# Antibody Fv design against a RelE/ParE family toxin

The target was a type II toxin-antitoxin system RelE/ParE family toxin from the Terrabacteria group.

Target sequence: MIVPKSVARDLKKLPRGDIARLFGTLESLASDPRPPGCVKLKTKDLGEYRVRVGSYRILYDIDDGELAVAIIAVKRRAEDTYKK

Starting Fv, numbered sequentially along each chain: VH: QVQLVQSGAEVKKPGSSVKVSCKASGGSLSLTIISWVRQAPGQGLEWMGWIIPLVDDTNYAQKFQGRVIITADESSNTAYMELNSLKSEDTAVYYCAKDANGHSTSPSDSLSPEADIWGQGTMVTVSS VL: DIVLTQTPLSLPVSLGDQASISCRSSQSVVDSDGDSLLHWYLQKPGQSPKLLIYKASNRYSGVPDRFSGSGSGTDFTLKISRVEAEDLGVYFCSQDDKSDRVTFGAGTKLELK

Modelled complex:
Amino acid sequence: MIVPKSVARDLKKLPRGDIARLFGTLESLASDPRPPGCVKLKTKDLGEYRVRVGSYRILYDIDDGELAVAIIAVKRRAEDTYKK
Amino acid sequence: QVQLVQSGAEVKKPGSSVKVSCKASGGSLSLTIISWVRQAPGQGLEWMGWIIPLVDDTNYAQKFQGRVIITADESSNTAYMELNSLKSEDTAVYYCAKDANGHSTSPSDSLSPEADIWGQGTMVTVSS
Amino acid sequence: DIVLTQTPLSLPVSLGDQASISCRSSQSVVDSDGDSLLHWYLQKPGQSPKLLIYKASNRYSGVPDRFSGSGSGTDFTLKISRVEAEDLGVYFCSQDDKSDRVTFGAGTKLELK
């Protein structure tokens, strides 16, 4: 699994409990890169796949040839978290 | 999948320091949040602090602030807890443990399996 | 720090009894997703603690269904419907605030009468 420095920097800004949940999912993706809840995205600029973790989404690519997962971004879910 | 193996038991004199190691195997320490928890004989569990190696962040329980240093060496895949100025009250079994918060209960979550992983414990005895 | 108060501290039982253990937190332990970050562990003599219930009510893998957790916010309960000999030991609740520090309750010793 590959986690770029930019992604690590973004993770550092999050609460520890949220980081723990994201890490749990990242470990799962390393073992099973296409879990039941993953979504293949049409827009290649956002990565090939997405999984949801609480208020967050993990965007990633799969390299089946090298058996590797590359994390592209971790993003907070949109307005649903802030709708009031 | 990840296993945590701790260094062996130690006997220390009051005023000295101890450094306990916690080696991760079967996975990367970088994707792990490590807590250190101790238990004096016949007593309850006492959280000492945590480290997030990937982002180089730590937090310590107020009781241990100034005496405890938690570090990680990603090249050796090992976390460390150092406790300074030892007293007889510091006699305890010291555990490293993976954080339990990774399990998801939300229907909006895709997948979040997390194993409950504790090191085997390290007995530290402080006696004159 | 959040204080967790467990009651009782000692719970004598006969095998086959129902057991109930309380954990009360000094502050809400609910995260932004609505999960209560309150966990239950069992520690048997000479062993590391073992996770039983995570996030108030979810049984960890391999935990028998005679164990159940309930509650939210500040008041939490662990129940054992029929105590077996393997259930004896010390039960701890813990809170694991995603933005702060971890604390444990003092423990409840489940023991034979």
């Amino acid at each position: 699994m590959i986690v770029p420095k930019s992604v690590a920097r973004d993770l550092k800004k999050l609460p520890r409990g949220d980081i723990a949940r994201l890490f749990g999912t990242l470990e799962s993706l390393a073992s099973d890169p296409r879990p039941p809840g993953c979504v293949k995205l049409k827009t290649k600029d956002l990565g090939e796949y997405r999984v949801r973790v609480g208020s967050y989404r993990i965007l990633y690519d799969i390299d089946d040839g090298e058996l590797a997962v590359a994390i592209i971004a971790v993003k907070r879910r949109a307005e649903d978290t802030y709708k009031k | 999948q990840v296993q945590l193996v701790q260094s062996g038991a130690e006997v220390k004199k009051p005023g000295s320091s101890v450094k306990v190691s916690c080696k991760a195997s079967g996975g990367s320490l970088s994707l792990t949040i490590i807590s250190w928890v101790r238990q004096a004989p016949g007593q309850g569990l006492e959280w000492m602090g945590w480290i997030i190696p990937l982002v180089d962040d730590t937090n310590y329980a107020q009781k241990f602030q100034g005496r405890v240093i938690i570090t990680a060496d990603e090249s050796s895949n090992t976390a460390y807890m150092e406790l300074n100025s030892l007293k007889s009250e510091d006699t305890a079994v010291y555990y490293c443990a993976k954080d339990a918060n990774g399990h998801s209960t939300s229907p909006s979550d895709s997948l979040s399996p997390e194993a409950d992983i504790w090191g085997q414990g390290t007995m530290v005895t402080v006696s004159s | 720090d959040i204080v967790l108060t467990q009651t009782p501290l000692s719970l004598p039982v006969s095998l086959g009894d129902q057991a109930s253990i309380s954990c009360r937190s000094s502050q809400s332990v609910v995260d932004s997703d609505g999960d209560s970050l309150l966990h239950w562990y069992l520690q048997k003599p000479g062993q590391s603690p073992k996770l039983l219930i995570y996030k108030a009510s979810n049984r960890y893998s391999g935990v028998p269904d005679r164990f159940s957790g309930s509650g939210s916010g500040t008041d939490f309960t662990l129940k054992i419907s029929r105590v077996e000999a393997e259930d004896l030991g010390v039960y701890f609740c813990s809170q694991d605030d995603k933005s702060d520090r971890v604390t444990f309750g003092a423990g409840t010793k489940l023991e034979l009468k």

All structures and binding effects described here are computed estimates, which only experiments could confirm.

1. VH Ile33→Lys/Ser108→Gly was predicted to weaken binding. The edits put a positive charge in CDR-H1 and added flexibility to CDR-H3. Neither this candidate nor the starting Fv could be placed reliably on the target, so contacts could not explain the difference.

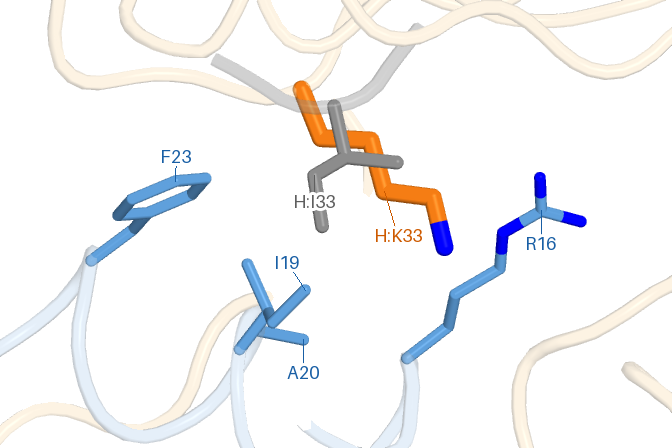
VH Ile33→Lys near target Arg16, Ile19, Ala20 and Phe23, with the old side chain gray, the new one orange and target residues blue. Each close-up shows one of several predicted models, with close polar atoms joined by dashes; a bond that most other predictions lack is treated as absent in the text.

2. VH Ile33→Tyr/VL Asp97→Gln was computed to be unfavorable. It added an aromatic ring to CDR-H1 and removed a charge from CDR-L3, but the binding mode remained uncertain.

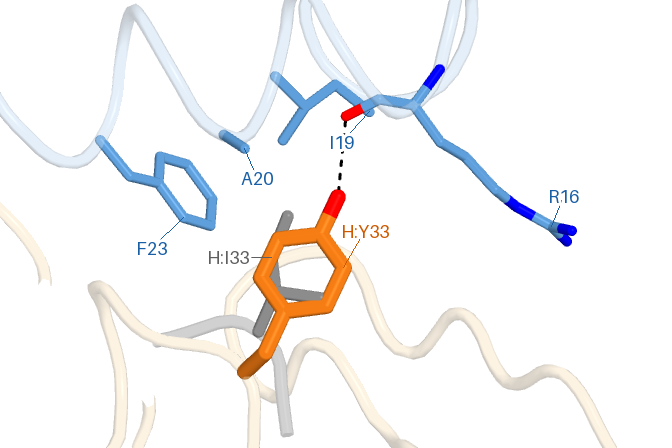
VH Ile33→Tyr near target Arg16, Ile19, Ala20 and Phe23.

3. VH Leu31→Pro/VL Ser99→Ala was expected to hurt binding. Proline restricts the backbone and alanine lacks serine's hydroxyl, but without a dependable model of the complex, neither could be blamed.

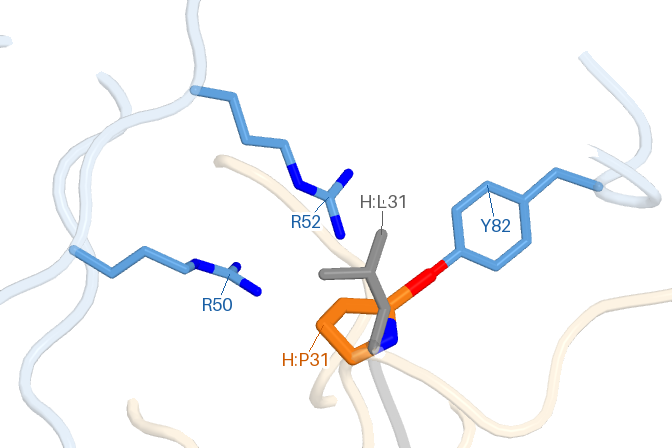
VH Leu31→Pro near target Arg50, Arg52 and Tyr82, with the old binder laid onto the new pose.

4. The CDR-H2 edits VH Trp50→Gln/Ile52→Glu were predicted to be deleterious. Exchanging hydrophobic side chains for polar ones left the Fv still without a well-defined site.

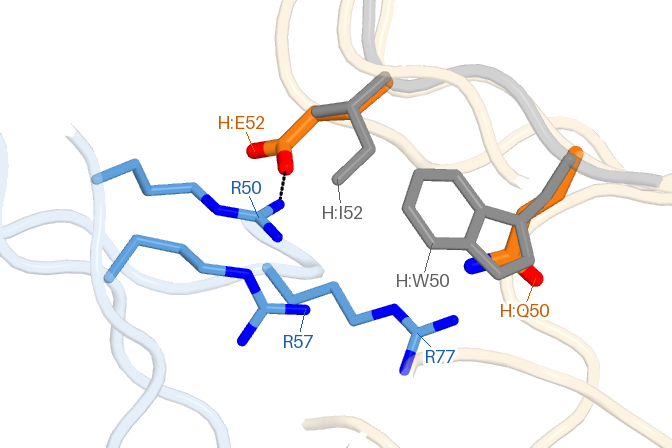
VH Trp50→Gln/Ile52→Glu near target Arg50, Arg57 and Arg77, with the old binder laid onto the new pose.

5. For VH Leu31→Tyr/Ser112→Gln, the prediction was weaker binding. Both side chains grew, but no trustworthy contacts emerged to account for the result. The starting Fv remained the incumbent.

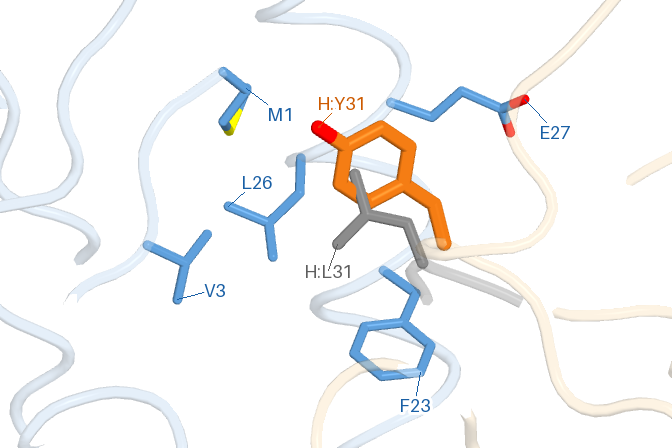
VH Leu31→Tyr near target Met1, Val3, Phe23, Leu26 and Glu27.

6. VH Val55→Leu/Ser112→Gly was predicted to strengthen binding, and the candidate became the incumbent. The Fv now settled on a defined site. VH Leu55 in CDR-H2 lay against target Ala8, Leu11, Lys12, Ile19 and Phe23, a largely nonpolar helical patch that leucine may reach better than the shorter valine. VH Gly112 made no persistent contact, although it could have contributed by loosening CDR-H3.

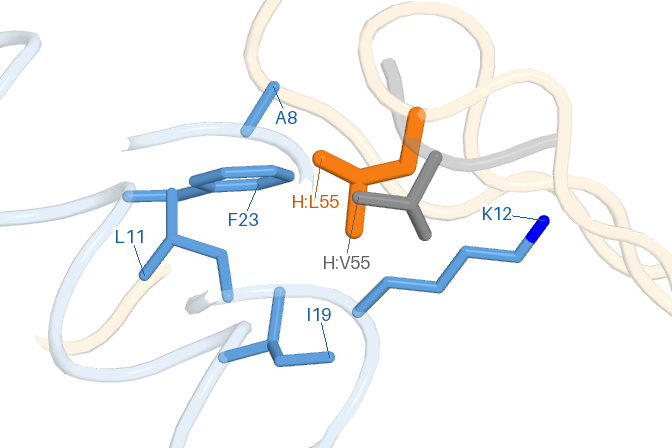
VH Val55→Leu with target Ala8, Leu11, Lys12, Ile19 and Phe23.

7. VH Leu54→Ile/Asn101→Asp was computed to be strongly unfavorable, and the complex lost its definition. In the incumbent, VH Leu54 rested on target Val3 and Phe23, while VH Asn101 touched target Phe23 and Gly24 and hydrogen-bonded to Glu27. Aspartate would replace a hydrogen-bond donor with a negative charge beside that glutamate, a plausible source of repulsion. Isoleucine's different branching may also have spoiled the packing.

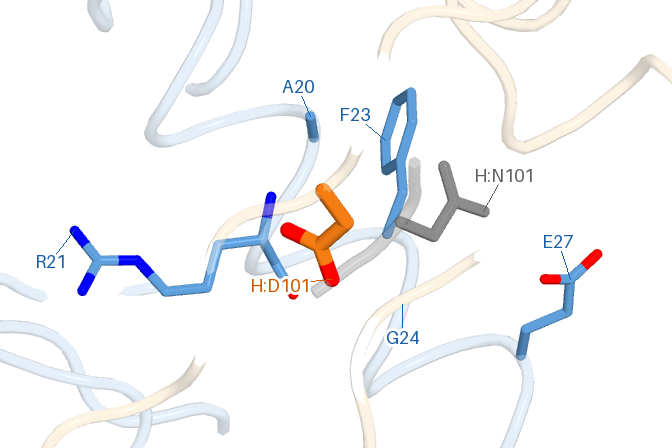
VH Asn101→Asp near target Ala20, Arg21, Phe23, Gly24 and Glu27.

8. VH Trp50→Tyr/Ile52→Glu/Asp99→Gln was expected to hurt binding severely, and it left no reliable binding mode. VH Trp50 had leaned on target Arg16, VH Asp99 had formed a salt bridge with that arginine, and VH Ile52 had covered target Ile19 and Phe23. Neutralizing the bridge and bringing a charge to a hydrophobic surface were both likely costs, though their shares could not be separated.

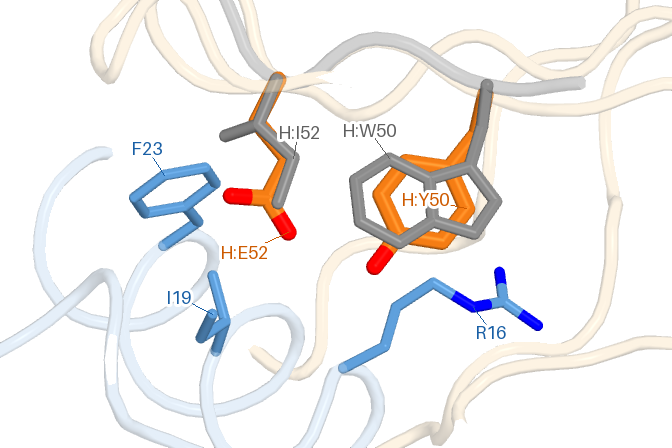
VH Trp50→Tyr/Ile52→Glu near target Arg16, Ile19 and Phe23.

9. VH Asp99→Glu/Asn101→Tyr was predicted to be roughly neutral, so the incumbent stayed. VH Glu99 preserved the salt bridge to target Arg16. VH Tyr101 kept asparagine's contacts with target Phe23 and Gly24 and its hydrogen bond to Glu27, and also packed against that glutamate. Retaining both polar interactions probably explained the tolerance.

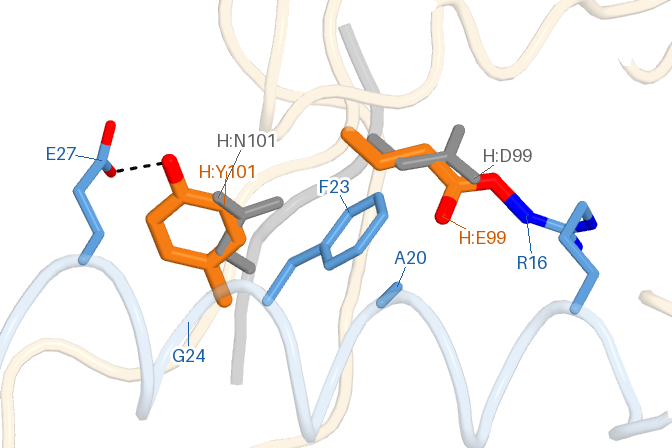
VH Asp99→Glu/Asn101→Tyr with target Arg16, Ala20, Phe23, Gly24 and Glu27.

10. The CDR-H3 edits VH Ser104→Pro/Thr105→Gly were predicted to be beneficial and were carried forward. VH Ser104 had made a backbone hydrogen bond with target Thr25 and touched Val53, whereas proline simply packed against Thr25. At VH 105, glycine gave up threonine's contact with target Pro35. These losses did not explain a gain, but a rigid proline beside a flexible glycine may have favored a suitable turn in the loop.

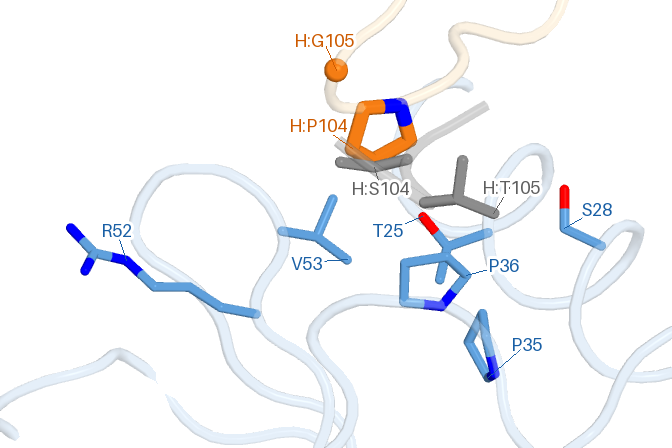
VH Ser104→Pro/Thr105→Gly near target Thr25, Pro35 and Val53.

11. VH Thr32→Gln/Pro113→Ala was computed to be favorable, giving a new incumbent. VH Thr32 had only grazed target Phe23, but the longer glutamine reached target Glu27 and hydrogen-bonded to it. VH Ala113 kept proline's contact with target Arg16 and lost the one with Gly17. Pairing an amide with the carboxylate was the more evident advantage, although the edits were not tested apart.

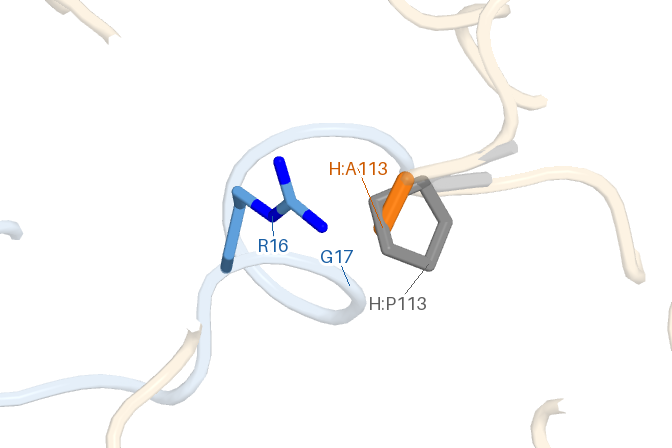
VH Pro113→Ala near target Arg16 and Gly17.

12. With VH Asp57→Asn/Asn101→Tyr, binding was predicted to weaken sharply. VH Asp57 had packed against target Lys12, which the uncharged asparagine hardly reached. VH Tyr101 spread over target Ala20, Phe23, Gly24 and Glu27 but lacked asparagine's hydrogen bond to Glu27. VH Gln32 also lost its bond to that glutamate, VH Leu54 left target Val3, and VH Gly102 lost its backbone hydrogen bond with target Ala20. A new backbone hydrogen bond between VH Ala113 and target Arg16 evidently did not compensate. Since tyrosine had been tolerated in candidate 9, the cost may have come from crowding in the altered loops, including the new Gln32, or from removing the charge near Lys12.

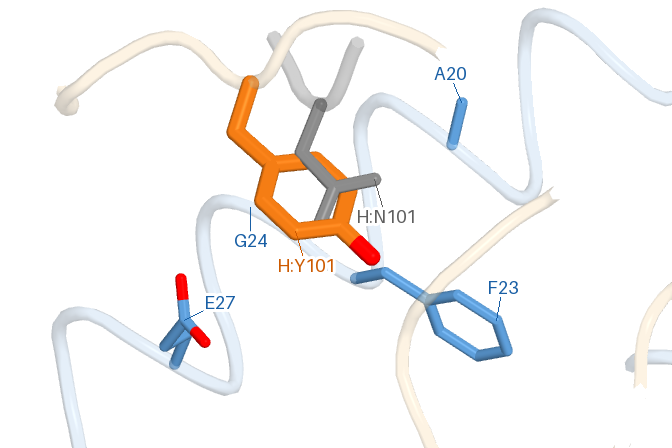
VH Asn101→Tyr with target Ala20, Phe23, Gly24 and Glu27.

13. VH Ile33→Pro/Leu55→Ile was predicted to be highly deleterious, and the Fv could no longer be positioned with confidence. VH Ile33 had contacted target Arg16, Ile19 and Ala20. VH Leu55 had occupied its nonpolar patch and made a backbone hydrogen bond with target Lys12. Isoleucine, like the original valine, branches next to the backbone and may have fitted that patch poorly. Proline could equally have distorted CDR-H1.

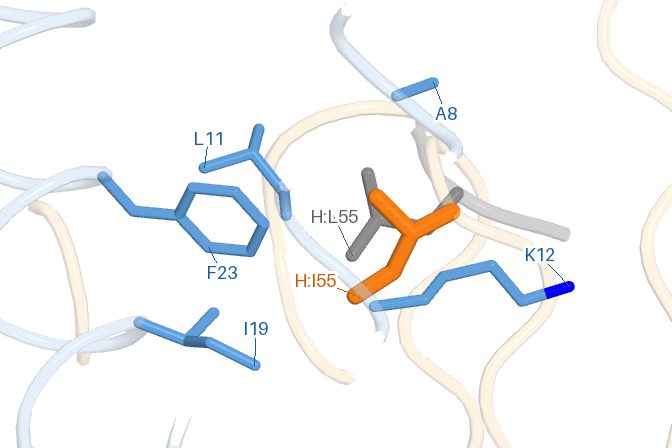
VH Leu55→Ile near target Ala8, Leu11, Lys12, Ile19 and Phe23.

14. VH Asp109→Asn/Leu111→Gly/VL Asp96→Arg was expected to help binding, and all three edits entered the incumbent. The contacts did not explain why. The salt bridge from VH Asp109 to target Arg21 disappeared, as did the slight contact of VH Leu111 with that residue. VL Asp96 had formed a salt bridge with target Arg16, whereas VL Arg96 packed against it, bringing like charges together. VH Ile33 also lost contact with target Ala20, and VH Leu55 lost its backbone bond to target Lys12. Arginines can stack, and nearby acidic residues may have offset the repulsion, but this was only conjecture.

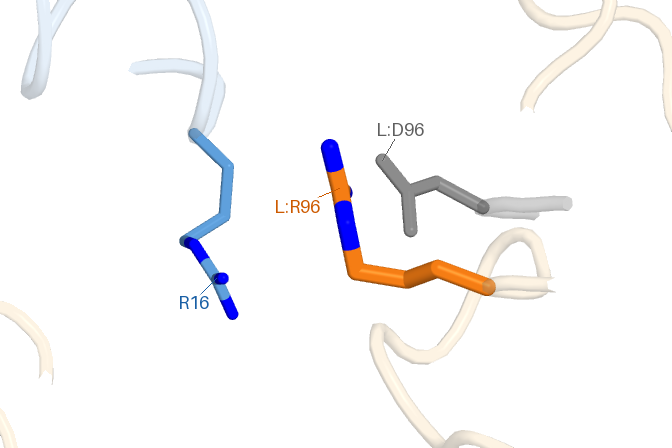
VL Asp96→Arg beside target Arg16.

15. VH Leu31→Trp/Ile33→Trp was computed to be unfavorable. VH Leu31 had packed against target Phe23, Leu26 and Glu27. Tryptophan there reached target Met1 and Ala30 but left Leu26, while VH Trp33 merely retained isoleucine's contact with target Arg16. VH Asn101 lost its hydrogen bond to target Glu27, suggesting that the added bulk disturbed the neighboring polar fit.

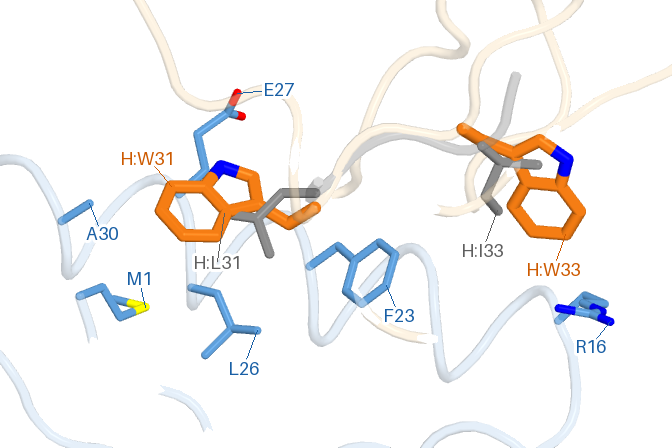
VH Leu31→Trp/Ile33→Trp near target Met1, Arg16, Phe23, Leu26, Glu27 and Ala30.

16. A large weakening of binding was predicted for VH Leu31→Trp/Asn101→His/Ser110→Asp. VH Trp31 added target Met1 to leucine's contacts, and VH Ile33 regained target Ala20. VH His101 kept the hydrogen bond to target Glu27 and the contact with Phe23, but its other packing moved from Glu27 to Gly24. VH Asp110 lost serine's marginal contact with target Arg21. As in candidate 12, the links from VH Gln32, Leu54 and Gly102 to target Glu27, Val3 and Ala20, respectively, all broke. Both candidates had a ring at VH 101, which may therefore have displaced its neighbors.

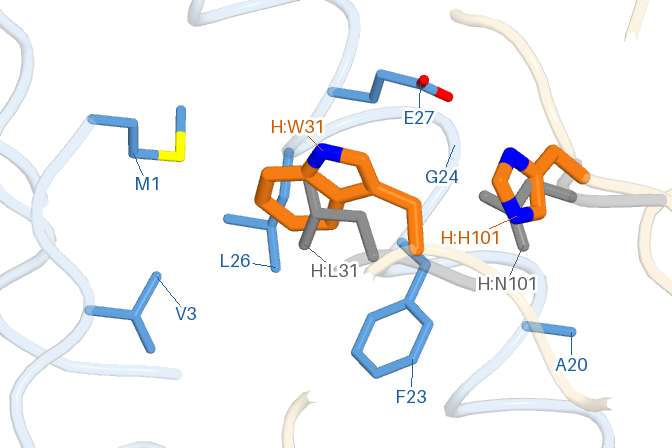
VH Leu31→Trp/Asn101→His near target Met1, Val3, Ala20, Phe23, Gly24, Leu26 and Glu27.

Candidate 14 was the best design overall, with a confidently modelled interface and far stronger predicted binding than the starting Fv. It carried VH Thr32→Gln/Val55→Leu/Ser104→Pro/Thr105→Gly/Asp109→Asn/Leu111→Gly/Ser112→Gly/Pro113→Ala and VL Asp96→Arg.

Final sequence: VH: QVQLVQSGAEVKKPGSSVKVSCKASGGSLSLQIISWVRQAPGQGLEWMGWIIPLLDDTNYAQKFQGRVIITADESSNTAYMELNSLKSEDTAVYYCAKDANGHPGSPSNSGGAEADIWGQGTMVTVSS VL: DIVLTQTPLSLPVSLGDQASISCRSSQSVVDSDGDSLLHWYLQKPGQSPKLLIYKASNRYSGVPDRFSGSGSGTDFTLKISRVEAEDLGVYFCSQRDKSDRVTFGAGTKLELK

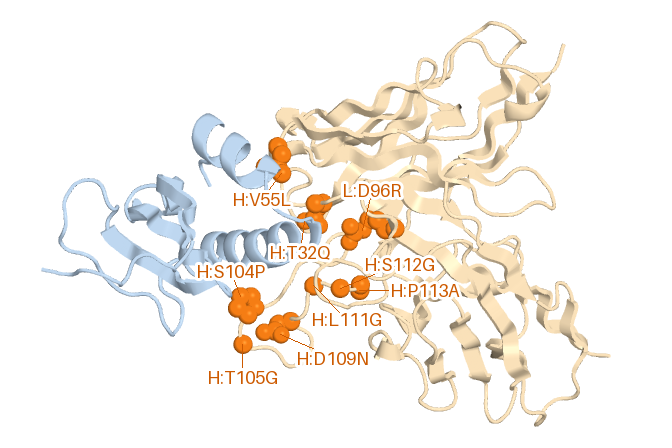
The final complex, with the target pale blue, the binder pale orange and side chains that differ from the start as orange spheres.

The predictions favored aliphatic side chains around target Phe23, supplied by VH Leu31, Ile52, Leu54 and Leu55, with Leu55 extending to target Ala8, Leu11, Lys12 and Ile19. Target Glu27 was best served by the neutral amides of VH Gln32 and Asn101. Target Arg16 paired with an acidic residue at VH 99, with packing from VH Ile33 and VL Arg96 and Asp100. VH Asp57 against target Lys12, the VH Gly102 backbone against Ala20 and VH Pro104 against Thr25 completed the fit. The salt bridge to target Arg21 appeared dispensable.

The predictions disfavored designs with a negative charge at VH 52 or 101, isoleucine at VH 54 or 55, proline or bulky aromatics at VH 31 or 33, lysine at VH 33, or no charge at VH 57 or 99. Rings at VH 101 also fared poorly once Gln32 was present. Every candidate combined edits, so these preferences remained inferences about individual positions.